The binder covers a patch of strands and loops on translation elongation factor-like protein. Part of this surface is rich in histidines and other aromatic rings, while a neighbouring loop presents positively charged lysine and arginine.

Target sequence: MAPDQPIGKITHFYSHLGVGIIALTTSLKVGDSIHVKGHTTDFTQEVKSLQLNHQDVNAGKKGDEIGVKLDQKVRHGDTVSLVTA

The binder is an antibody Fv, starting from: VH: EVQLVQSGAEVKKPGSSVKVSCKASGYTFSKFDYSWVRQAPGQGLEWMGVIYLIYDTINYAQKFQGRVTITADESTSTAYMELSSLRSEDTAVYYCARASERSDTTLDYWGQGTLVTVSS VL: NFMLTQPHSVSESPGKTVTISCTRSSGNIKSQFVQWYQQRPGSAPTTVIYEDDLRPSGVPDRFSGSIDSSSNSASLTISGLKTEDEADYYCQSTDDNGIYFVFGGGTKLTVL

Co-folded model of the target and the binder:
Amino acid sequence: MAPDQPIGKITHFYSHLGVGIIALTTSLKVGDSIHVKGHTTDFTQEVKSLQLNHQDVNAGKKGDEIGVKLDQKVRHGDTVSLVTA
Amino acid sequence: EVQLVQSGAEVKKPGSSVKVSCKASGYTFSKFDYSWVRQAPGQGLEWMGVIYLIYDTINYAQKFQGRVTITADESTSTAYMELSSLRSEDTAVYYCARASERSDTTLDYWGQGTLVTVSS
Amino acid sequence: NFMLTQPHSVSESPGKTVTISCTRSSGNIKSQFVQWYQQRPGSAPTTVIYEDDLRPSGVPDRFSGSIDSSSNSASLTISGLKTEDEADYYCQSTDDNGIYFVFGGGTKLTVL
């Protein structure tokens, strides 16, 4: 199985919305599967929605701080990777 | 360099209102969320509510719903908490506290506190 | 809603280790992060542990936090106790949606 490809890190988590901000180092799109991993964090989920500047977008690119609805709590610095089949 | 400076102590009569200010300096005020927490003499910390500036949302603890109003003025970098229909049991030190850069559930900087005394 | 229950007071001698518990009455302690605040007399609280087990810059490594899922609790452990550690300590978490903050009742630590 191929290793997950890193796509960014968590910079903030808005618990009251379930939204994590990812500082992207590569592209991410709605429908991708992501793996969020850190010291206390380890889960995989599908990206169902993305927000940039509080507006829905279909994709984010390198350098964006993208908002993603997350299934579980995350910590600043947790690594986000694209899950490959 | 991060500072939260609150307005001075107040003495109030039962049935009146108080508005406490919390002025931020040393950072971009509007990028953070602000909670209000009170502490009655000899007692523990009690959360009152939060204003989320990034997402323009406010939540109040159920106990204070209908009596507390939390606002912010971004042009002056100041958060406010107003408590109405004051009673003697509202005598407390009122703190503002900023959410951390990491998470909206962690408070990383606190104001010095404002004593509000409610007495007849 | 739930409560976070702490012992009212704990005491221990300088150089020793103390553990302060914080038990969640319902729901799961792991669903949201736990913070710990230190409050010295006459002062505002300051953070000593955040996100279960992380220390802010400037907090000595003799302060540590942990979570025990089986007892549904968090713990603050202070080793190598110093007289300056004498303070009130509060745990804090939120409801499962991260909206409503809940503080523990507080623990007075005496260093004898």

Numbering runs sequentially along each chain, and binder residues are labelled heavy or light. All structures and binding outcomes here are computed; none is measured in a laboratory. Each variant is made from and compared with the baseline, the best design so far.

Could heavy Y52R give the binder a tighter hold on the target?

Prediction: No, the hold stays similar, and the baseline stands. In CDR-H2, tyrosine and arginine both rest against target His16. Arginine's flat guanidinium group may stand in for the ring.

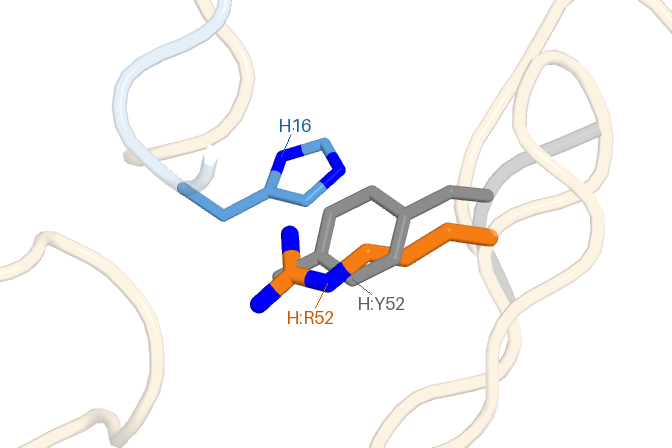
Heavy Y52R, with the old side chain in gray, the new one in orange and target His16 in blue. Dashes in these pictures mark polar contacts in a single prediction; a bond that most other predictions lack is treated as absent in the text.

Should we expect heavy R102H to leave binding intact, or change it?

Prediction: Change it, for the better, making this the baseline. The CDR-H3 histidine gives up arginine's hydrogen bond to target His76, but still packs there and keeps the backbone pairing with target Phe13. The contacts alone do not explain the gain.

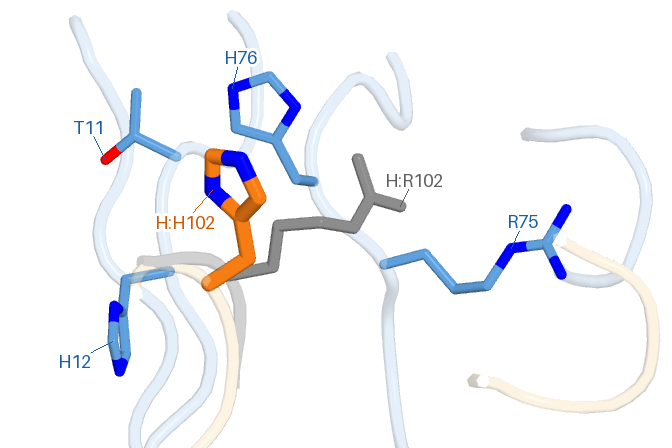
Heavy R102H with target Thr11, His12, Arg75 and His76.

Assume light L54Q is introduced. Is binding predicted to drop?

Prediction: Yes, it drops, so leucine stays. In CDR-L2, leucine lies against target Arg75, which glutamine only grazes. A nonpolar neighbour probably suits the hydrocarbon stretch of arginine's side chain.

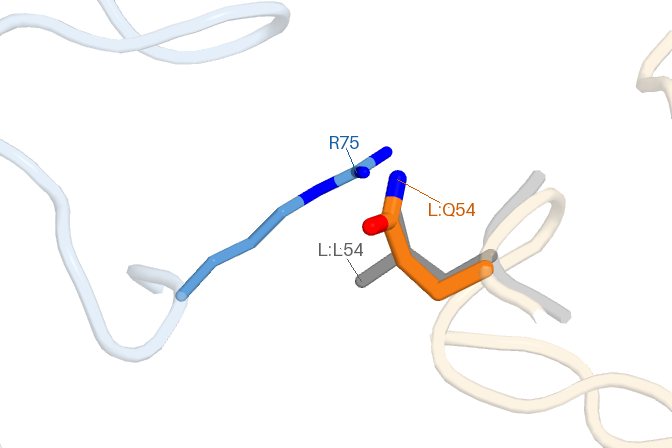
Light L54Q with target Arg75.

Could heavy H102S weaken the interaction?

Prediction: Yes, it likely does, and histidine stays. Serine still meets target His76, but the backbone hydrogen bond with target Phe13 disappears. So small a side chain may support the loop less well.

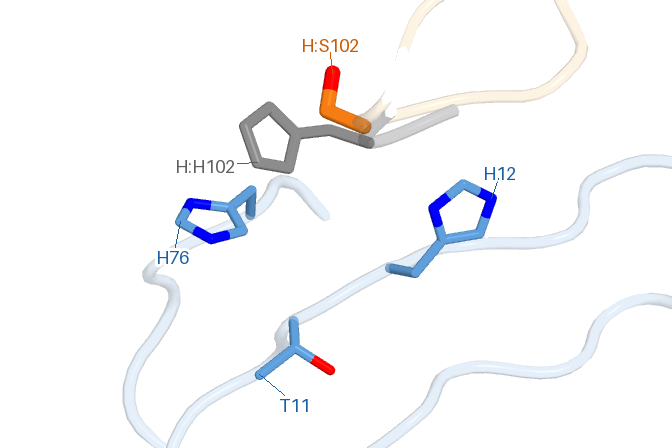
Heavy H102S with target Thr11, His12 and His76.

Does heavy Y55T undermine what the baseline already does well?

Prediction: No, it keeps pace, though it is not adopted. The CDR-H2 tyrosine packs against target Tyr14, Leu17 and His54. Threonine instead hydrogen-bonds to target His16, which may offset the lost packing.

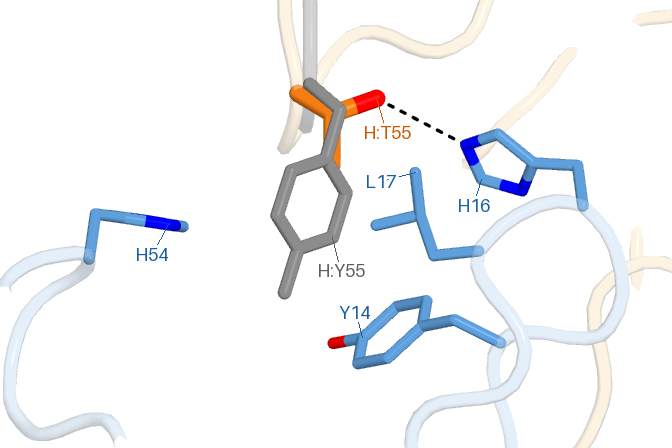
Heavy Y55T with target Tyr14, His16, Leu17 and His54.

Does heavy S103F + light K30F + light D52I leave affinity intact?

Prediction: No, affinity drops, and the set is discarded. Heavy Phe103 gains packing against target Phe13 and Ser15, and light Phe30 keeps the backbone hydrogen bond to target Lys73. However, light Ile52 cannot form aspartate's salt bridge to that lysine, and heavy Ile54 comes off target Tyr14. The missing charge pair is a plausible cause, but is not isolated.

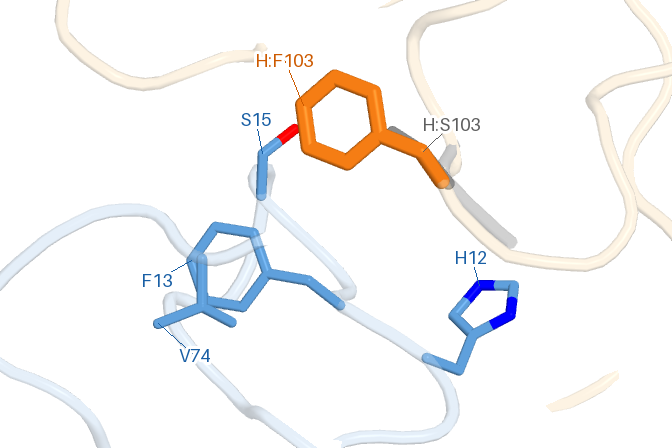
Heavy S103F with target His12, Phe13, Ser15 and Val74.

Could heavy E101D + light N97L + light I99V tighten the hold?

Prediction: No, the hold loosens, and none is kept. Heavy Asp101 preserves the backbone hydrogen bond to target His12, and light position 97 stays peripheral. In CDR-L3, the shorter light Val99 hardly reaches target His16, where isoleucine packs, and this may contribute.

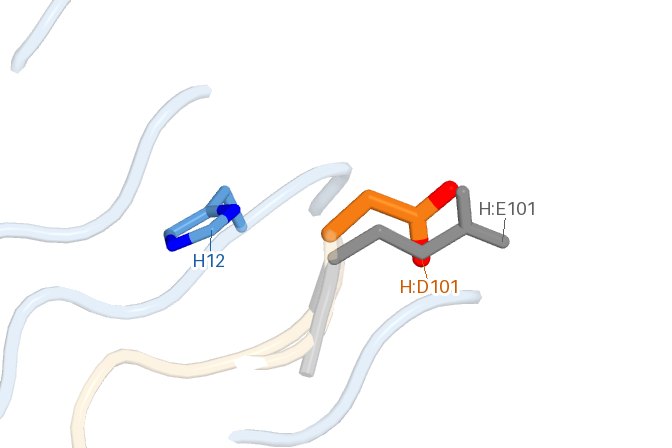
Heavy E101D with target His12.

Should we expect light G98L to preserve binding, or change it?

Prediction: Change it, very much for the worse, so glycine stays. This CDR-L3 glycine only brushes target Ser15 and His16. With leucine, the binder cannot be placed reliably, leaving no new contacts to interpret. The loop may need glycine's small size or backbone freedom.

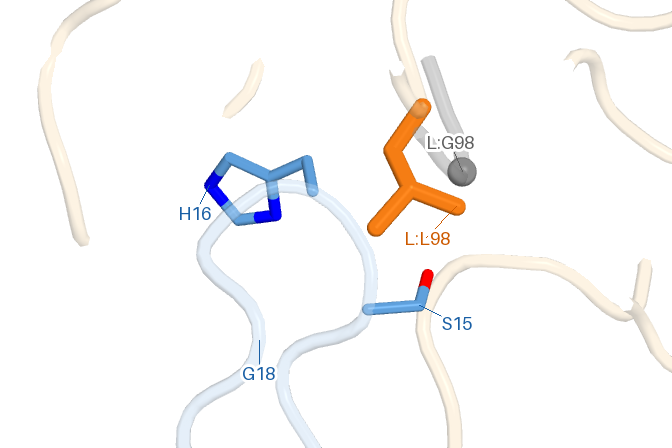
Light G98L with target Ser15, His16 and Gly18.

Suppose light D53R is introduced. Is binding predicted to fall?

Prediction: Yes, it falls, and aspartate stays. Its salt bridge from CDR-L2 to target Arg75 gives way to positive charges sitting close together, and light Phe33 loses its packing against target Val74. Light Arg53 hydrogen-bonds to target His39 and light Glu51 pairs with target Arg75, apparently without making up the loss.

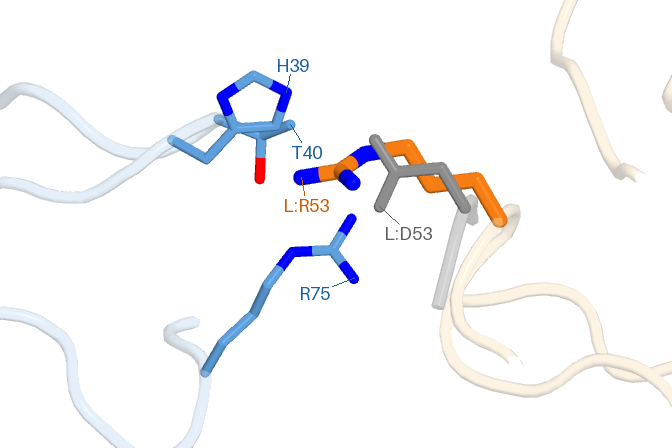
Light D53R with target His39, Thr40 and Arg75.

Could heavy S100R + light F33Y + light N97S weaken the interaction?

Prediction: Yes, it likely does, so the baseline stands. Light Tyr33 adds a hydrogen bond to the backbone of target Val74, but heavy Arg100 finds no lasting partner and light Ser97 stays peripheral. Heavy Ile54 loses its packing with target Tyr14, and heavy His102 its backbone pairing with target Phe13. Those losses may outweigh the new bond.

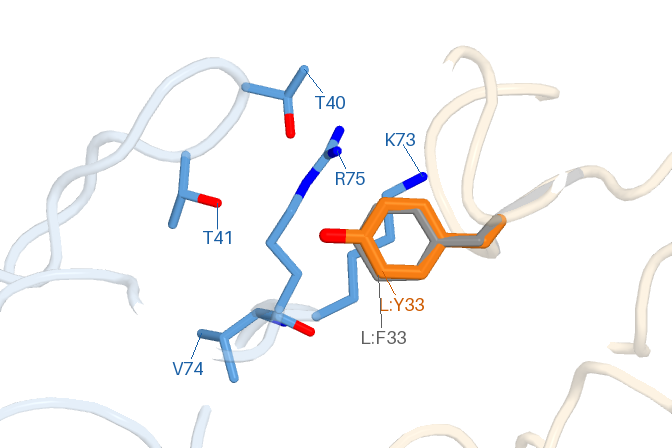
Light F33Y, within the combined variant, with target Thr40, Thr41, Lys73, Val74 and Arg75.

Does light F33Y alone undermine the baseline?

Prediction: No, it keeps pace, and the baseline retains phenylalanine. Either CDR-L1 ring lies across target Lys73, Val74 and Arg75. The preceding drop therefore probably involves the other substitutions.

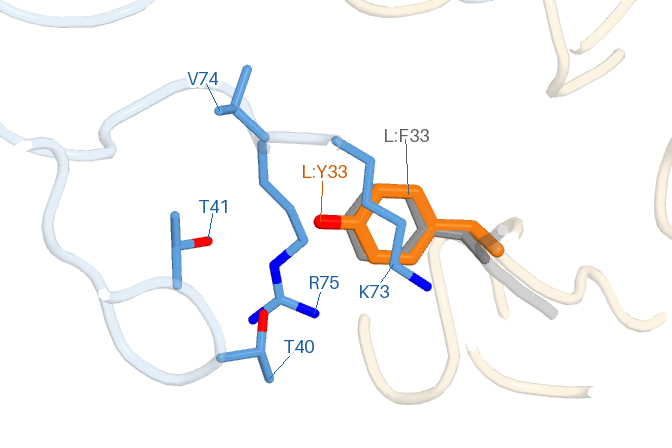
Light F33Y with target Thr40, Thr41, Lys73, Val74 and Arg75.

Does heavy L53P + heavy Y55V + heavy E101P leave affinity intact?

Prediction: No, affinity drops, and the set is discarded. Heavy position 53 has no stable target contact before or after, and heavy Pro101 keeps the backbone bond to target His12. Heavy Val55 loses the ring's packing without gaining the hydrogen bond threonine makes, and heavy Ile54 leaves target Tyr14. The prolines might also constrain their loops unfavorably.

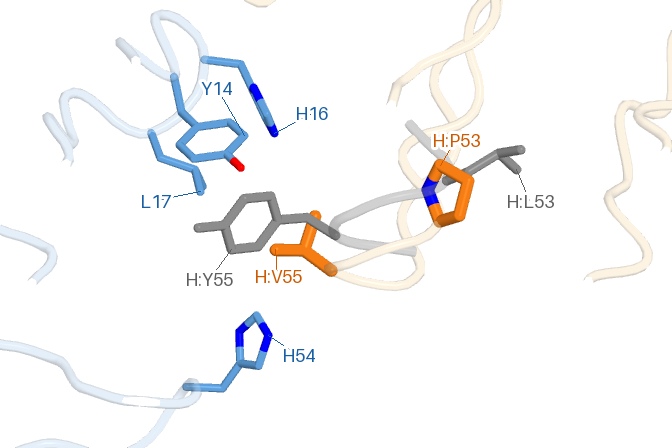
Heavy Y55V + heavy L53P with target Tyr14, His16, Leu17 and His54.

Could light D53Q give the binder a firmer hold?

Prediction: No, a looser one, so aspartate again stays. Neutral glutamine loses the salt bridge to target Arg75, although light Glu51 and light Asp52 now pair with that arginine. Packing also lapses between light Leu54 and target Arg75, and between heavy Ile54 and target Tyr14. Together with light D53R, this suggests that the placement of the negative charge matters.

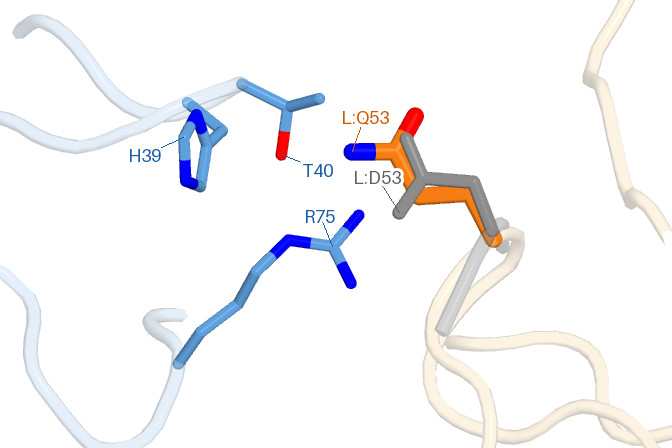
Light D53Q with target His39, Thr40 and Arg75.

Should we expect heavy I54L to leave binding intact, or alter it?

Prediction: Leave it intact, with no change of baseline. Isoleucine sits against target Tyr14, whereas leucine only skims target Tyr14 and His54. This CDR-H2 contact seems dispensable, so its loss alone is unlikely to explain the earlier drops.

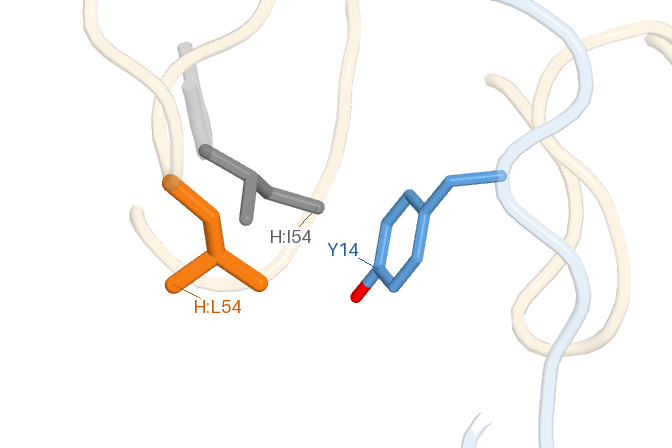
Heavy I54L with target Tyr14.

Assume light F33K is introduced. Is binding predicted to drop?

Prediction: Yes, it drops, and phenylalanine stays. Lysine still packs against target Lys73 and Arg75 but misses Val74. A flexible, positive side chain probably suits this basic loop less well than either broad aromatic ring.

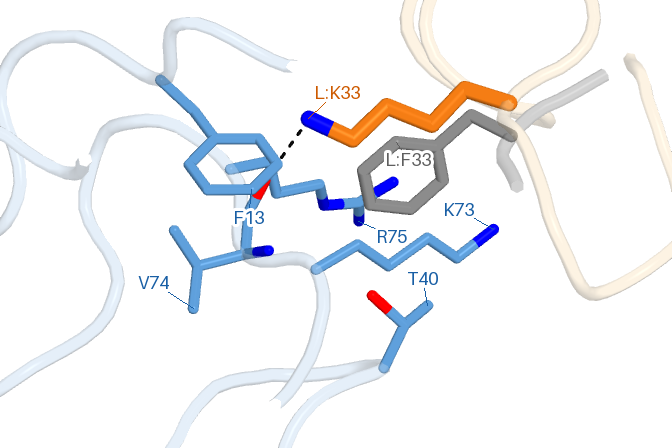
Light F33K with target Phe13, Thr40, Lys73, Val74 and Arg75.

Could heavy Y55F weaken the interaction?

Prediction: Unlikely; it should strengthen it, and this becomes the baseline. Phenylalanine keeps the packing against target Tyr14, Leu17 and His54 and adds His16, while heavy Ile54 comes off target Tyr14. Removing the hydroxyl may let the ring settle more fully into this patch.

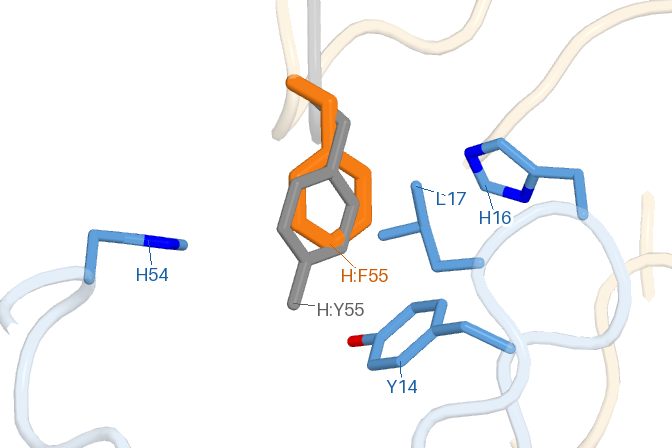
Heavy Y55F with target Tyr14, His16, Leu17 and His54.

Does heavy Y52R + heavy H102R + light N97S undermine what the baseline does well?

Prediction: No, it builds on it, and the whole set is kept. Heavy Arg52 still rests on target His16, and light Ser97 stays peripheral. Heavy Arg102 packs against target His76 and adds a hydrogen bond to it, but loses the bonds that the baseline's histidine makes to the backbone of target Thr11 and Phe13. Heavy Phe55 also loses contact with target His54, and light Gln32 its hydrogen bond to target Ser15.

These contacts do not account for the gain, and no single substitution can take the credit. Since histidine outperforms arginine at heavy 102 in the starting design, the preference there may depend on its surroundings.

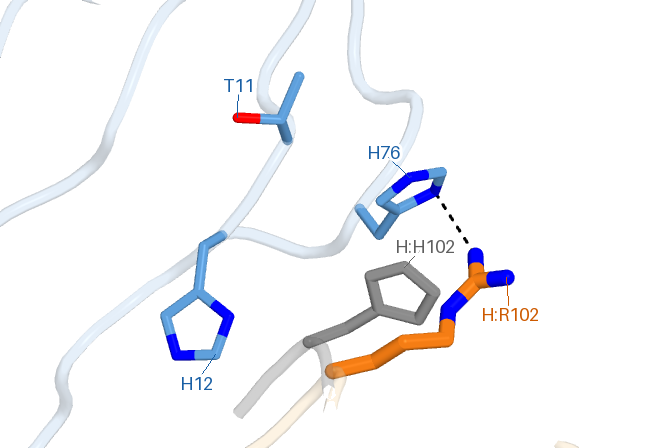
Heavy H102R with target Thr11, His12 and His76.

This variant is the best overall, differing from the start by heavy Y52R + heavy Y55F + light N97S. It is predicted to bind far better than the start, with moderate confidence in the modelled interface.

Final sequence: VH: EVQLVQSGAEVKKPGSSVKVSCKASGYTFSKFDYSWVRQAPGQGLEWMGVIRLIFDTINYAQKFQGRVTITADESTSTAYMELSSLRSEDTAVYYCARASERSDTTLDYWGQGTLVTVSS VL: NFMLTQPHSVSESPGKTVTISCTRSSGNIKSQFVQWYQQRPGSAPTTVIYEDDLRPSGVPDRFSGSIDSSSNSASLTISGLKTEDEADYYCQSTDDSGIYFVFGGGTKLTVL

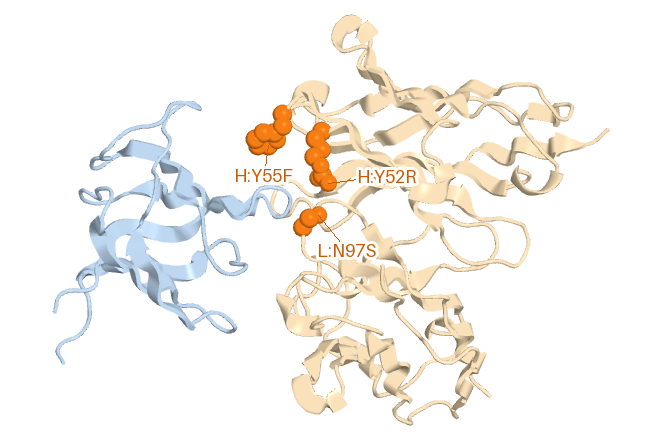
The whole final complex, with the target in pale blue, the binder in pale orange and side chains that differ from the start as orange spheres.

Against the target's basic loop, the predictions favor negative charge beside nonpolar packing. Light Asp52 pairs with target Lys73, light Asp53 and light Leu54 engage target Arg75, and phenylalanine or tyrosine at light 33 spans the loop.

Against target Tyr14 to Leu17, they favor phenylalanine at heavy 55, with tyrosine or arginine at heavy 52 and light Ile99 meeting target His16. Heavy Asp104, never varied, hydrogen-bonds to target Ser15 and His16. At heavy 102, histidine or arginine suits target His76, depending on context.

The predictions argue against removing the acid at light 53, placing positive charge at light 33 or 53, making light 54 polar or shrinking heavy 102 to serine, and most strongly against a bulky replacement for light Gly98.